Mutating a minibinder against a Spirochaetaceae arsenate reductase

A tryptophan in a loop is the most distinctive residue of this site on arsenate reductase from Spirochaetaceae. Its indole offers a broad face for packing and a ring NH for hydrogen bonding, and nearby lie lysines, tyrosines and a glutamate. The binder is a helical miniprotein of 75 residues. All structures and binding outcomes described here are computed rather than measured.

Target sequence: MLQIIGTPKCRETQKAIRWCKERRIDFQFINLSEKKLSEKEYESIFRSSEPEEYIDSEGAYYKKNGYAWRDFNPQEEVVDHPELLKTPILRYKMKTHSGFDDSFILEGQS

Starting binder sequence: NNMSYAEKVRLIRRLVREQPDAAGPEFEEMLDALERAVARGDEKRIRRIIEGYPELEDEMPEGFARRVRAILEAQ

Here is the predicted structure of the unmutated complex.
């Protein structure tokens, strides 16, 4: 089953949810506003992905909080600050993609 | 006369020496990070730092902030 990981206030997460509903694609929504994922869970989700792939360095939260020049450990930091993530995170059978991607979703349906 | 990022850092550090109370600790942290990124040739990091710099201007005297921005935007 497809997992959509994000927040209900994220427009790209809302877009992914609507896109799946319109096509009658089954999914589980994991609401980061209600559920705090552990560092180990994020390690499992991202595996060997580079931080550039899952950190939203173009996002307002990243810019306003000085992450461009502060040293931080991305996998530790996202635990308390999921606003740093490129949401939605799409997960299917141990494959992940950061951001809405209809090709990723459709590949999981074949 | 194109101005390298290394020269930009040197000029900004001179501004800080001339007005030592104009910049706070976060600006100093940004400038240290910029200098390291320039030394490594890390152009993605340089761009991200410069893009984030305007968030610091609210904590600075406007004259100091204008001079820093002018240096960062110089060709």
């Amino acid at each position: 089953m497809l997992q959509i990981i994000g927040t209900p206030k994220c427009r790209e997460t809302q877009k992914a949810i609507r896109w799946c509903k319109e096509r009658r694609i089954d999914f589980q929504f994991i609401n980061l506003s209600e559920k705090k994922l552990s560092e180990k869970e994020y390690e499992s989700i991202f595996r060997s992905s580079e931080p550039e792939e899952y950190i939203d360095s173009e996002g307002a939260y990243y810019k306003k909080n000085g992450y461009a020049w502060r040293d931080f450990n991305p996998q530790e930091e996202v635990v308390d600050h999921p606003e740093l993530l490129k949401t939605p995170i799409l997960r299917y059978k141990m494959k992940t993609h950061s951001g809405f991607d209809d090709s990723f979703i459709l590949e999981g349906q074949s | 006369n194109n101005m390298s990022y290394a020269e930009k850092v040197r000029l900004i550090r001179r501004l800080v020496r001339e007005q030592p109370d104009a910049a706070g600790p976060e600006f100093e942290e940004m400038l240290d990070a910029l200098e390291r990124a320039v030394a490594r040739g890390d152009e993605k990091r340089i761009r991200r730092i410069i893009e984030g710099y305007p968030e610091l201007e609210d904590e600075m005297p406007e004259g100091f902030a204008r001079r820093v921005r002018a240096i960062l935007e110089a060709q």

At the start, the binder's second helix lays Glu26, Glu29, Met30 and Ala33 against target Trp69. Its third helix adds Ile49 and Leu56 to that group and reaches toward target Glu52, Glu58, Lys63, Lys64 and Ala68. Every mutation is made in the binder, and each round is compared with the running best, initially the starting design.

The first round makes Glu55Gln in the third helix, where the glutamate rests against target Lys63 and Lys64. As modeled, binding appears essentially unaffected, and the starting design stays. The glutamine touches only Lys64, while other contacts shift, with binder Arg47 forming a salt bridge to target Glu58 and binder Ile49 leaving Trp69. The negative charge at position 55 seems dispensable.

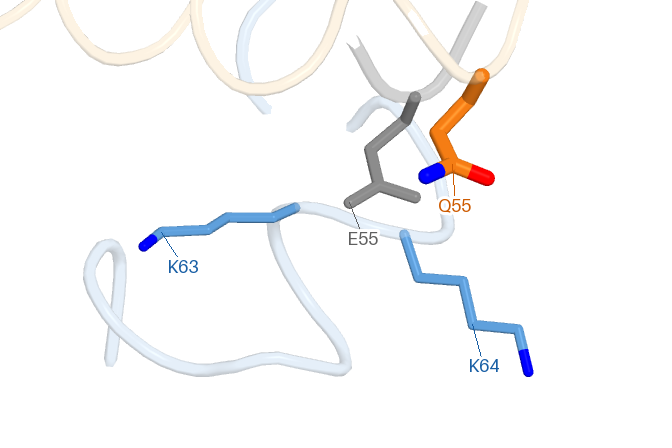
Glu55Gln beside target Lys63 and Lys64, with the old side chain gray, the new one orange and target residues blue, as in all close-ups. Only one of the repeated predictions is pictured each time, with dashes for its possible hydrogen bonds; a bond that most other predictions lack is treated as absent in the text.

Round two combines Met30Ala + Glu51Asp + Glu55Ile. The methionine packs against target Trp69, Glu51 sits near the like-charged target Glu58, and Glu55 lies against the two target lysines. Predicted affinity is diminished versus the running best, and no reliable binding pose emerges. Trimming the methionine may uncover the indole, but the three effects cannot be separated.

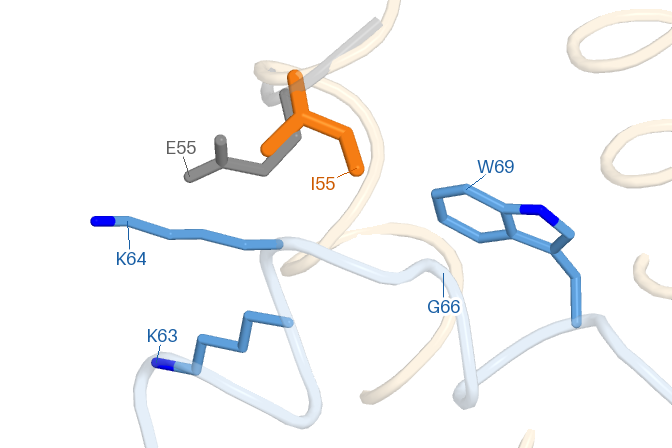
Glu55Ile with target Lys63, Lys64, Gly66 and Trp69.

Round three introduces Ala6Arg + Tyr53Phe + Glu55Gln. Ala6, in the first helix, has no consistent target contact, Tyr53 in the third grazes target Trp69, and Glu55 meets the lysines. This binder is predicted to underperform the running best, and its placement is uncertain. Since Glu55Gln alone is neutral, suspicion falls on the other mutations or the combination, though the contacts offer no explanation.

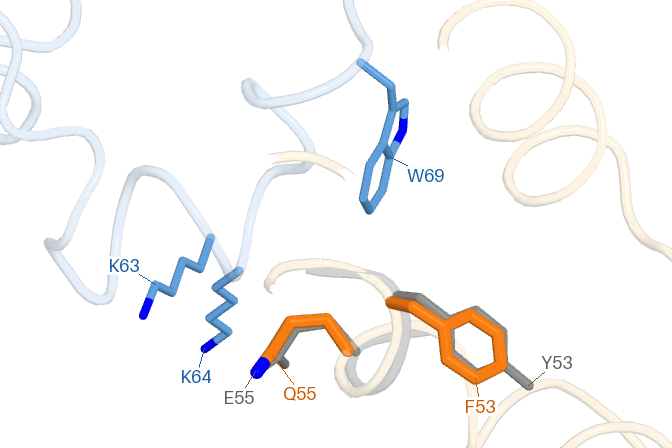
Glu55Gln and Tyr53Phe with target Lys63, Lys64 and Trp69.

Round four tests Ile49Val, at a third-helix residue that packs against target Ala68 and Trp69. The predicted outcome is a loss of affinity, with no dependable pose. Valine is one carbon smaller, which suggests that the full reach of isoleucine is needed to fill the space beside the target loop.

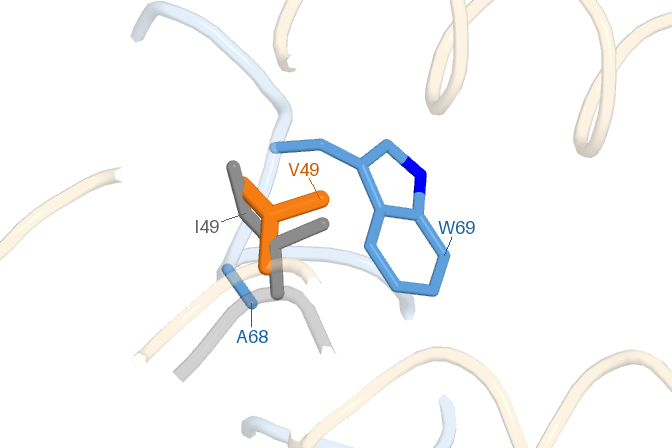
Ile49Val next to target Ala68 and Trp69.

Round five makes Gly52Asp, where the third-helix glycine only brushes target Trp69. As far as predicted binding goes, the mutation is beneficial, and it enters the running best. The aspartate packs against target Lys63, Ala68 and Trp69 and forms a salt bridge with Lys63. Binder Glu26 also gains a hydrogen bond to Trp69, and binder Arg48 settles against target Tyr62 and Ala68. A short acidic side chain probably fills a gap while complementing the lysine.

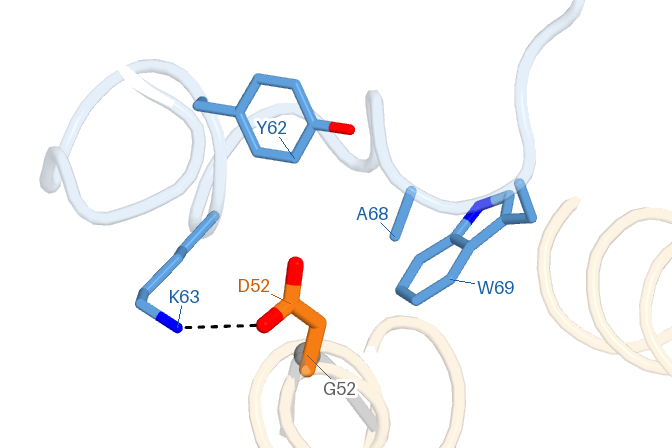
Gly52Asp among target Tyr62, Lys63, Ala68 and Trp69.

Round six combines Glu51Trp + Asp52Glu + Glu55Met. Glu51 and Asp52 both form salt bridges with target Lys63 at this stage, and Glu55 rests on the lysines. In the model, the set appears to impair binding severely, leaving no credible pose. Larger side chains at 51 and 52 may crowd the target loop, but no single mutation can be blamed.

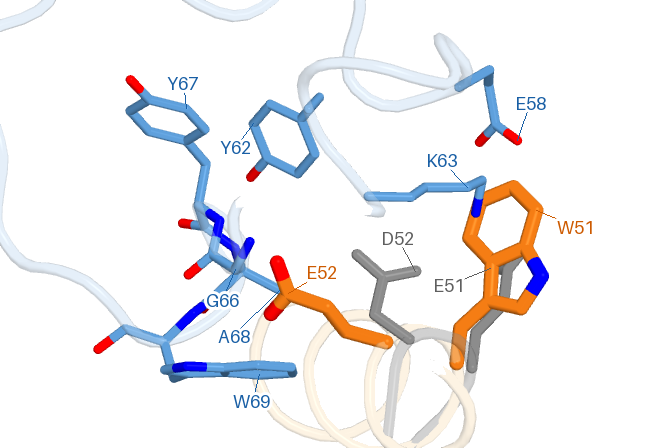
Asp52Glu and Glu51Trp overlaid on the earlier pose, with target Glu58, Tyr62, Lys63, Gly66, Tyr67, Ala68 and Trp69.

Round seven tries Glu55Phe, again replacing the glutamate that lies against target Lys63 and Lys64. Predicted affinity is retained, and the running best is unchanged. The ring touches the same lysines, so their hydrocarbon stems seem to accept an aromatic neighbor about as readily as an acidic one.

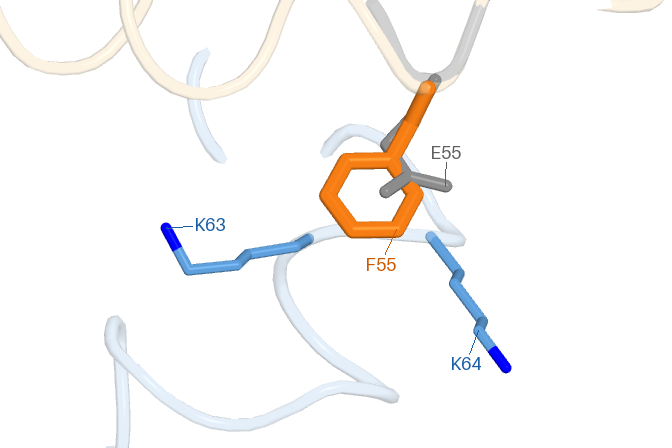
Glu55Phe against target Lys63 and Lys64.

Round eight places Glu26Pro in the second helix, where the glutamate both packs against target Trp69 and hydrogen-bonds to it. The variant is predicted to fall far short of the running best and cannot be placed with confidence. Proline cannot make that side-chain hydrogen bond, and it may also distort the helix.

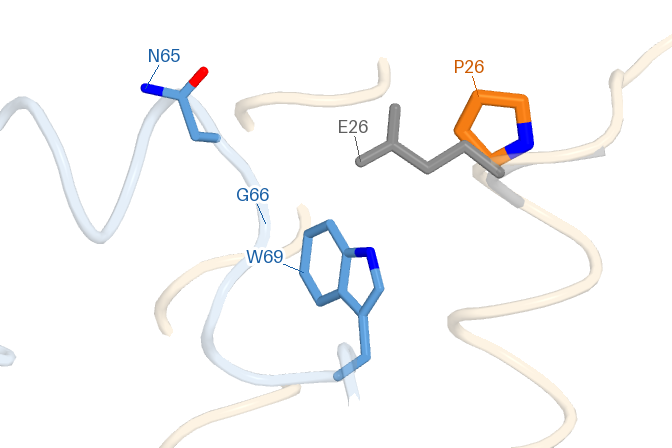
Glu26Pro overlaid on the earlier pose, with target Asn65, Gly66 and Trp69.

Round nine makes Leu56Arg, at a third-helix leucine lying against target Trp69. The prediction is a large loss of affinity, without a settled pose. A long, charged side chain is probably a poor substitute in the nonpolar lining around the indole.

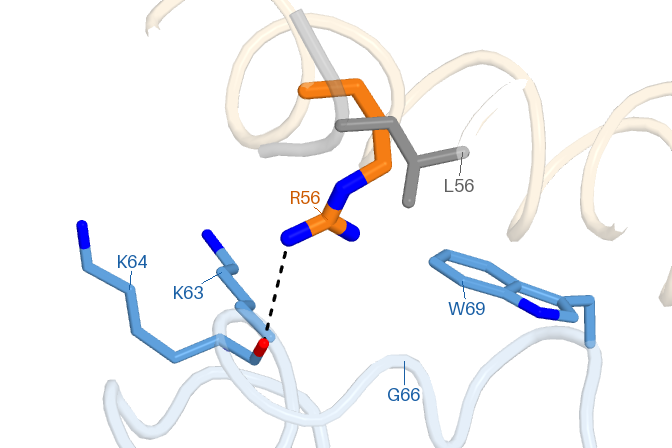
Leu56Arg with target Lys63, Lys64, Gly66 and Trp69.

Round ten joins Arg45Gln + Arg48Lys + Glu51Asp along the third helix. Arg45 hydrogen-bonds to the backbone of target Ala68, Arg48 packs against target Ser57, Tyr62 and Ala68, and Glu51 lies near target Glu58 while pairing with Lys63. For predicted binding, the combination is strongly detrimental, and no trustworthy pose results. Each replacement is shorter than the original, so lost reach is a plausible shared cause.

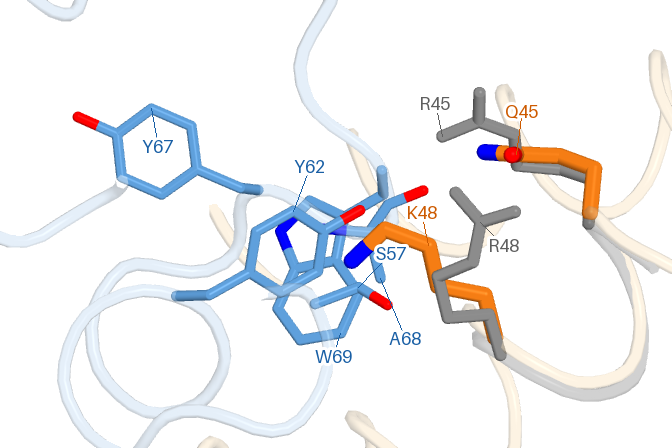
Arg48Lys and Arg45Gln overlaid on the earlier pose, with target Ser57, Tyr62, Tyr67, Ala68 and Trp69.

Round eleven reverses a charge with Glu51Arg, where the glutamate pairs with target Lys63 but also sits close to target Glu58. The modeled mutation appears to enhance binding and is carried forward. The arginine forms a salt bridge with Glu58, hydrogen-bonds to the backbone of target Ser57 and packs along Lys63. Turning repulsion from Glu58 into attraction, with an added backbone anchor, apparently outweighs the new like-charge proximity to Lys63.

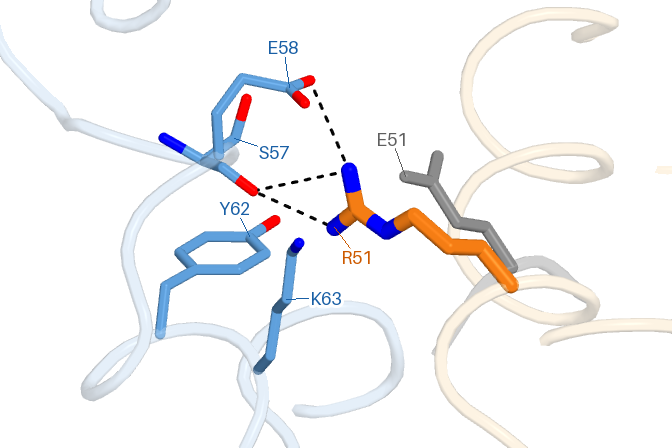
Glu51Arg with target Ser57, Glu58, Tyr62 and Lys63.

Round twelve tests Arg48Asn, at an arginine now resting on target Ser57 and Tyr62. Predicted affinity is greatly diminished versus the running best, and the pose is unresolved. In this background, the shorter asparagine may give up packing that nothing else replaces.

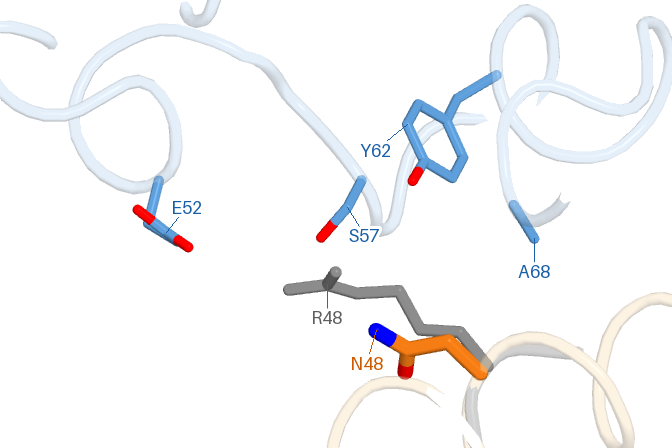
Arg48Asn overlaid on the earlier pose, with target Glu52, Ser57, Tyr62 and Ala68.

Round thirteen makes Asp52Asn, where the aspartate packs against target Lys63, Ala68 and Trp69. This binder is predicted to underperform the running best by a wide margin. The asparagine keeps only Ala68, and the hydrogen bonds from binder Glu26 to Trp69 and binder Arg45 to Ala68 disappear. Because the two side chains are similar in size, the carboxylate itself seems important, perhaps by offsetting the positive charges of target Lys63 and binder Arg51.

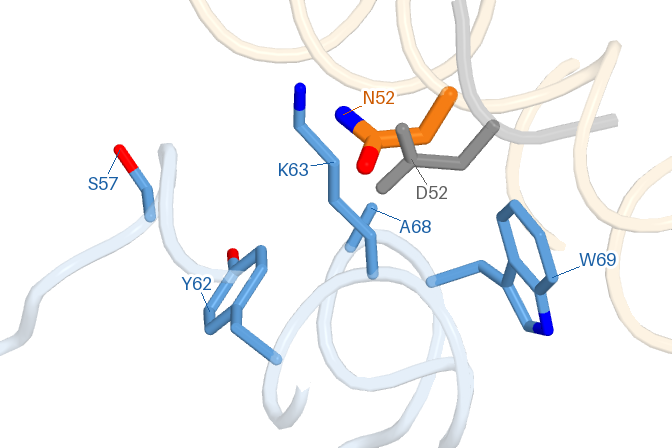
Asp52Asn with target Ser57, Tyr62, Lys63, Ala68 and Trp69.

Round fourteen tries Arg51Lys, replacing the arginine that engages target Ser57, Glu58 and Lys63. The predicted outcome is a loss of affinity. Lysine keeps the Glu58 salt bridge and stays near the like charge of Lys63, but loses the Ser57 backbone hydrogen bond and the packing on Lys63. The broad guanidinium group of arginine therefore seems to supply more than charge.

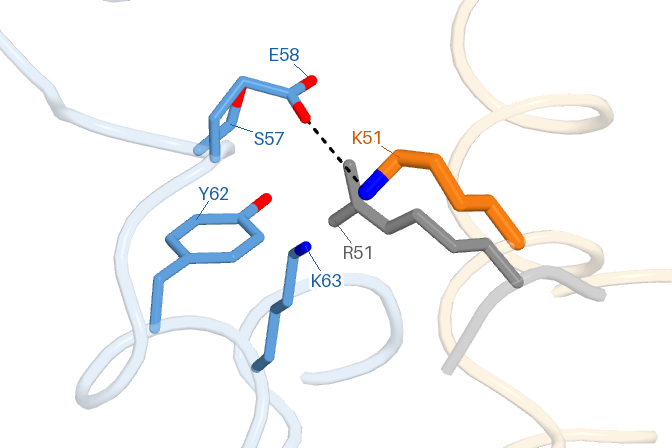
Arg51Lys with target Ser57, Glu58, Tyr62 and Lys63.

Round fifteen combines Arg48Asn + Glu55Gln + Pro61Asp. Arg48 lies on target Ser57 and Tyr62, Glu55 touches target Lys64, and Pro61, in a binder loop, has no consistent target contact. Where predicted binding is concerned, the set is beneficial, and all three mutations enter the running best. Gln55 hydrogen-bonds to the backbone of target Lys63 and Lys64 and packs against Trp69. Asn48 only skims the target, Asp61 makes no steady contact, and binder Asp52 releases target Ala68. The glutamine's new bonds may compensate for the lost arginine packing, but no mutation can take sole credit. On their own, Arg48Asn is predicted to be very damaging and Glu55Gln neutral in the starting design, while Pro61Asp is untested.

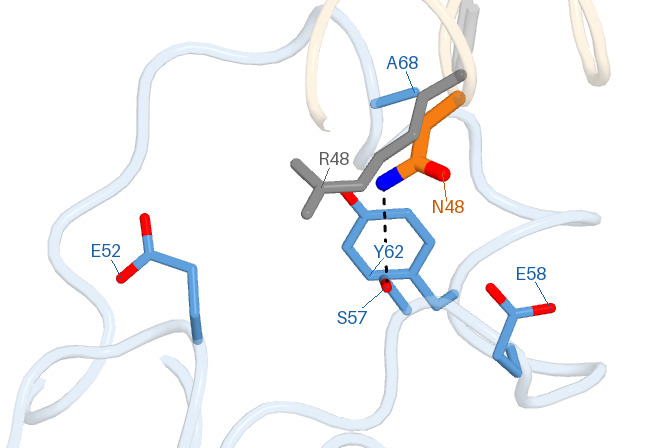
Arg48Asn with target Glu52, Ser57, Glu58, Tyr62 and Ala68.

Round sixteen makes Ala33Trp in the second helix, where the alanine sits against target Trp69. As modeled, it appears to impair binding. The new ring reaches target Trp69, Arg70 and Asp71, but binder Glu29 loses its contact with Trp69. The added bulk may disturb the fit around the target indole by more than the wider contact repays.

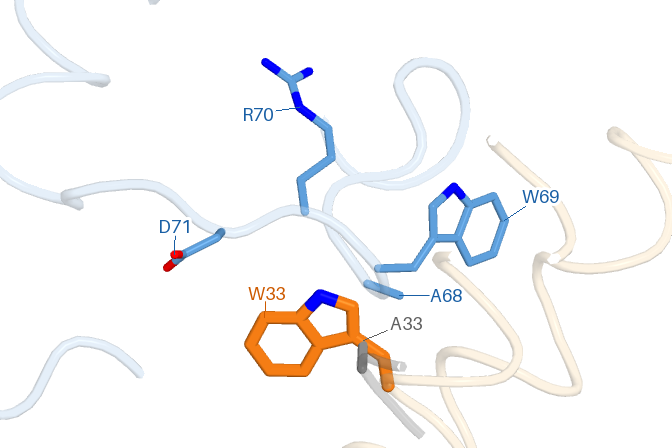
Ala33Trp with target Ala68, Trp69, Arg70 and Asp71.

Round seventeen tests Glu26Ile, at the glutamate that packs against and hydrogen-bonds to target Trp69. Predicted affinity falls sharply from the running best, and no convincing pose is found. Isoleucine, like proline, lacks a polar side chain, so the missing hydrogen bond is a reasonable explanation for both results.

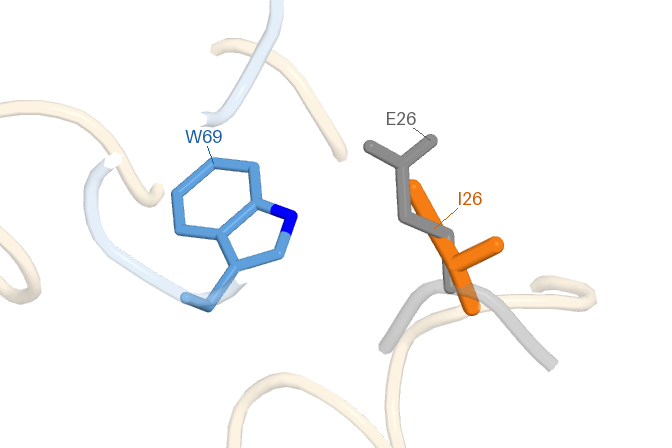
Glu26Ile overlaid on the earlier pose, beside target Trp69.

Round eighteen makes Arg45Gln, where the arginine hydrogen-bonds to the backbone of target Ala68. The variant is predicted to underperform the running best. Glutamine preserves that bond, so the contacts do not explain the decline, although arginine's charge or length may matter.

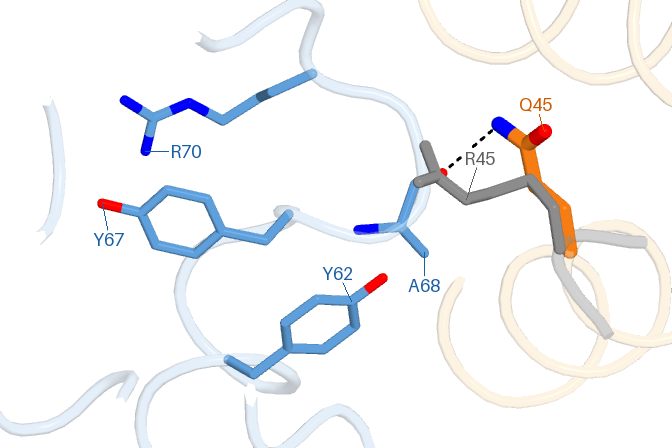
Arg45Gln with target Tyr62, Tyr67, Ala68 and Arg70.

The best design overall comes from round fifteen and carries Arg48Asn + Glu51Arg + Gly52Asp + Glu55Gln + Pro61Asp. It is predicted to bind far better than the starting design, with a confidently modeled interface.

Final binder sequence: NNMSYAEKVRLIRRLVREQPDAAGPEFEEMLDALERAVARGDEKRIRNIIRDYPQLEDEMDEGFARRVRAILEAQ

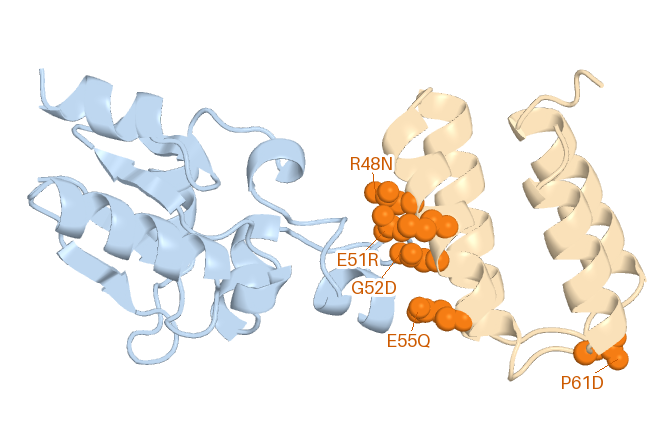
The whole final complex, with the target pale blue, the binder pale orange and the side chains that differ from the start as orange spheres.

The predictions favor a binder that fits closely around target Trp69. Binder Glu26 supplies a hydrogen bond, while Glu29, Met30, a small Ala33 and a nonpolar Leu56 pack against the indole. At neighboring target Ala68, they favor isoleucine at binder position 49 and arginine at 45. Along target Ser57 to Lys64, they favor arginine at binder position 51, to engage both Glu58 and the Ser57 backbone, and aspartate at 52, beside Lys63. Binder position 55 is more tolerant, with glutamine reaching the target backbone in the final combination, and asparagine at 48 is supported only alongside Gln55 and Asp61.

The predictions argue against proline or isoleucine at binder position 26, tryptophan at 33 and arginine at 56. They also disfavor seemingly mild substitutions, namely valine at 49, lysine at 51, asparagine at 52 and glutamine at 45, which suggests that this site responds to the exact reach and chemistry of each side chain.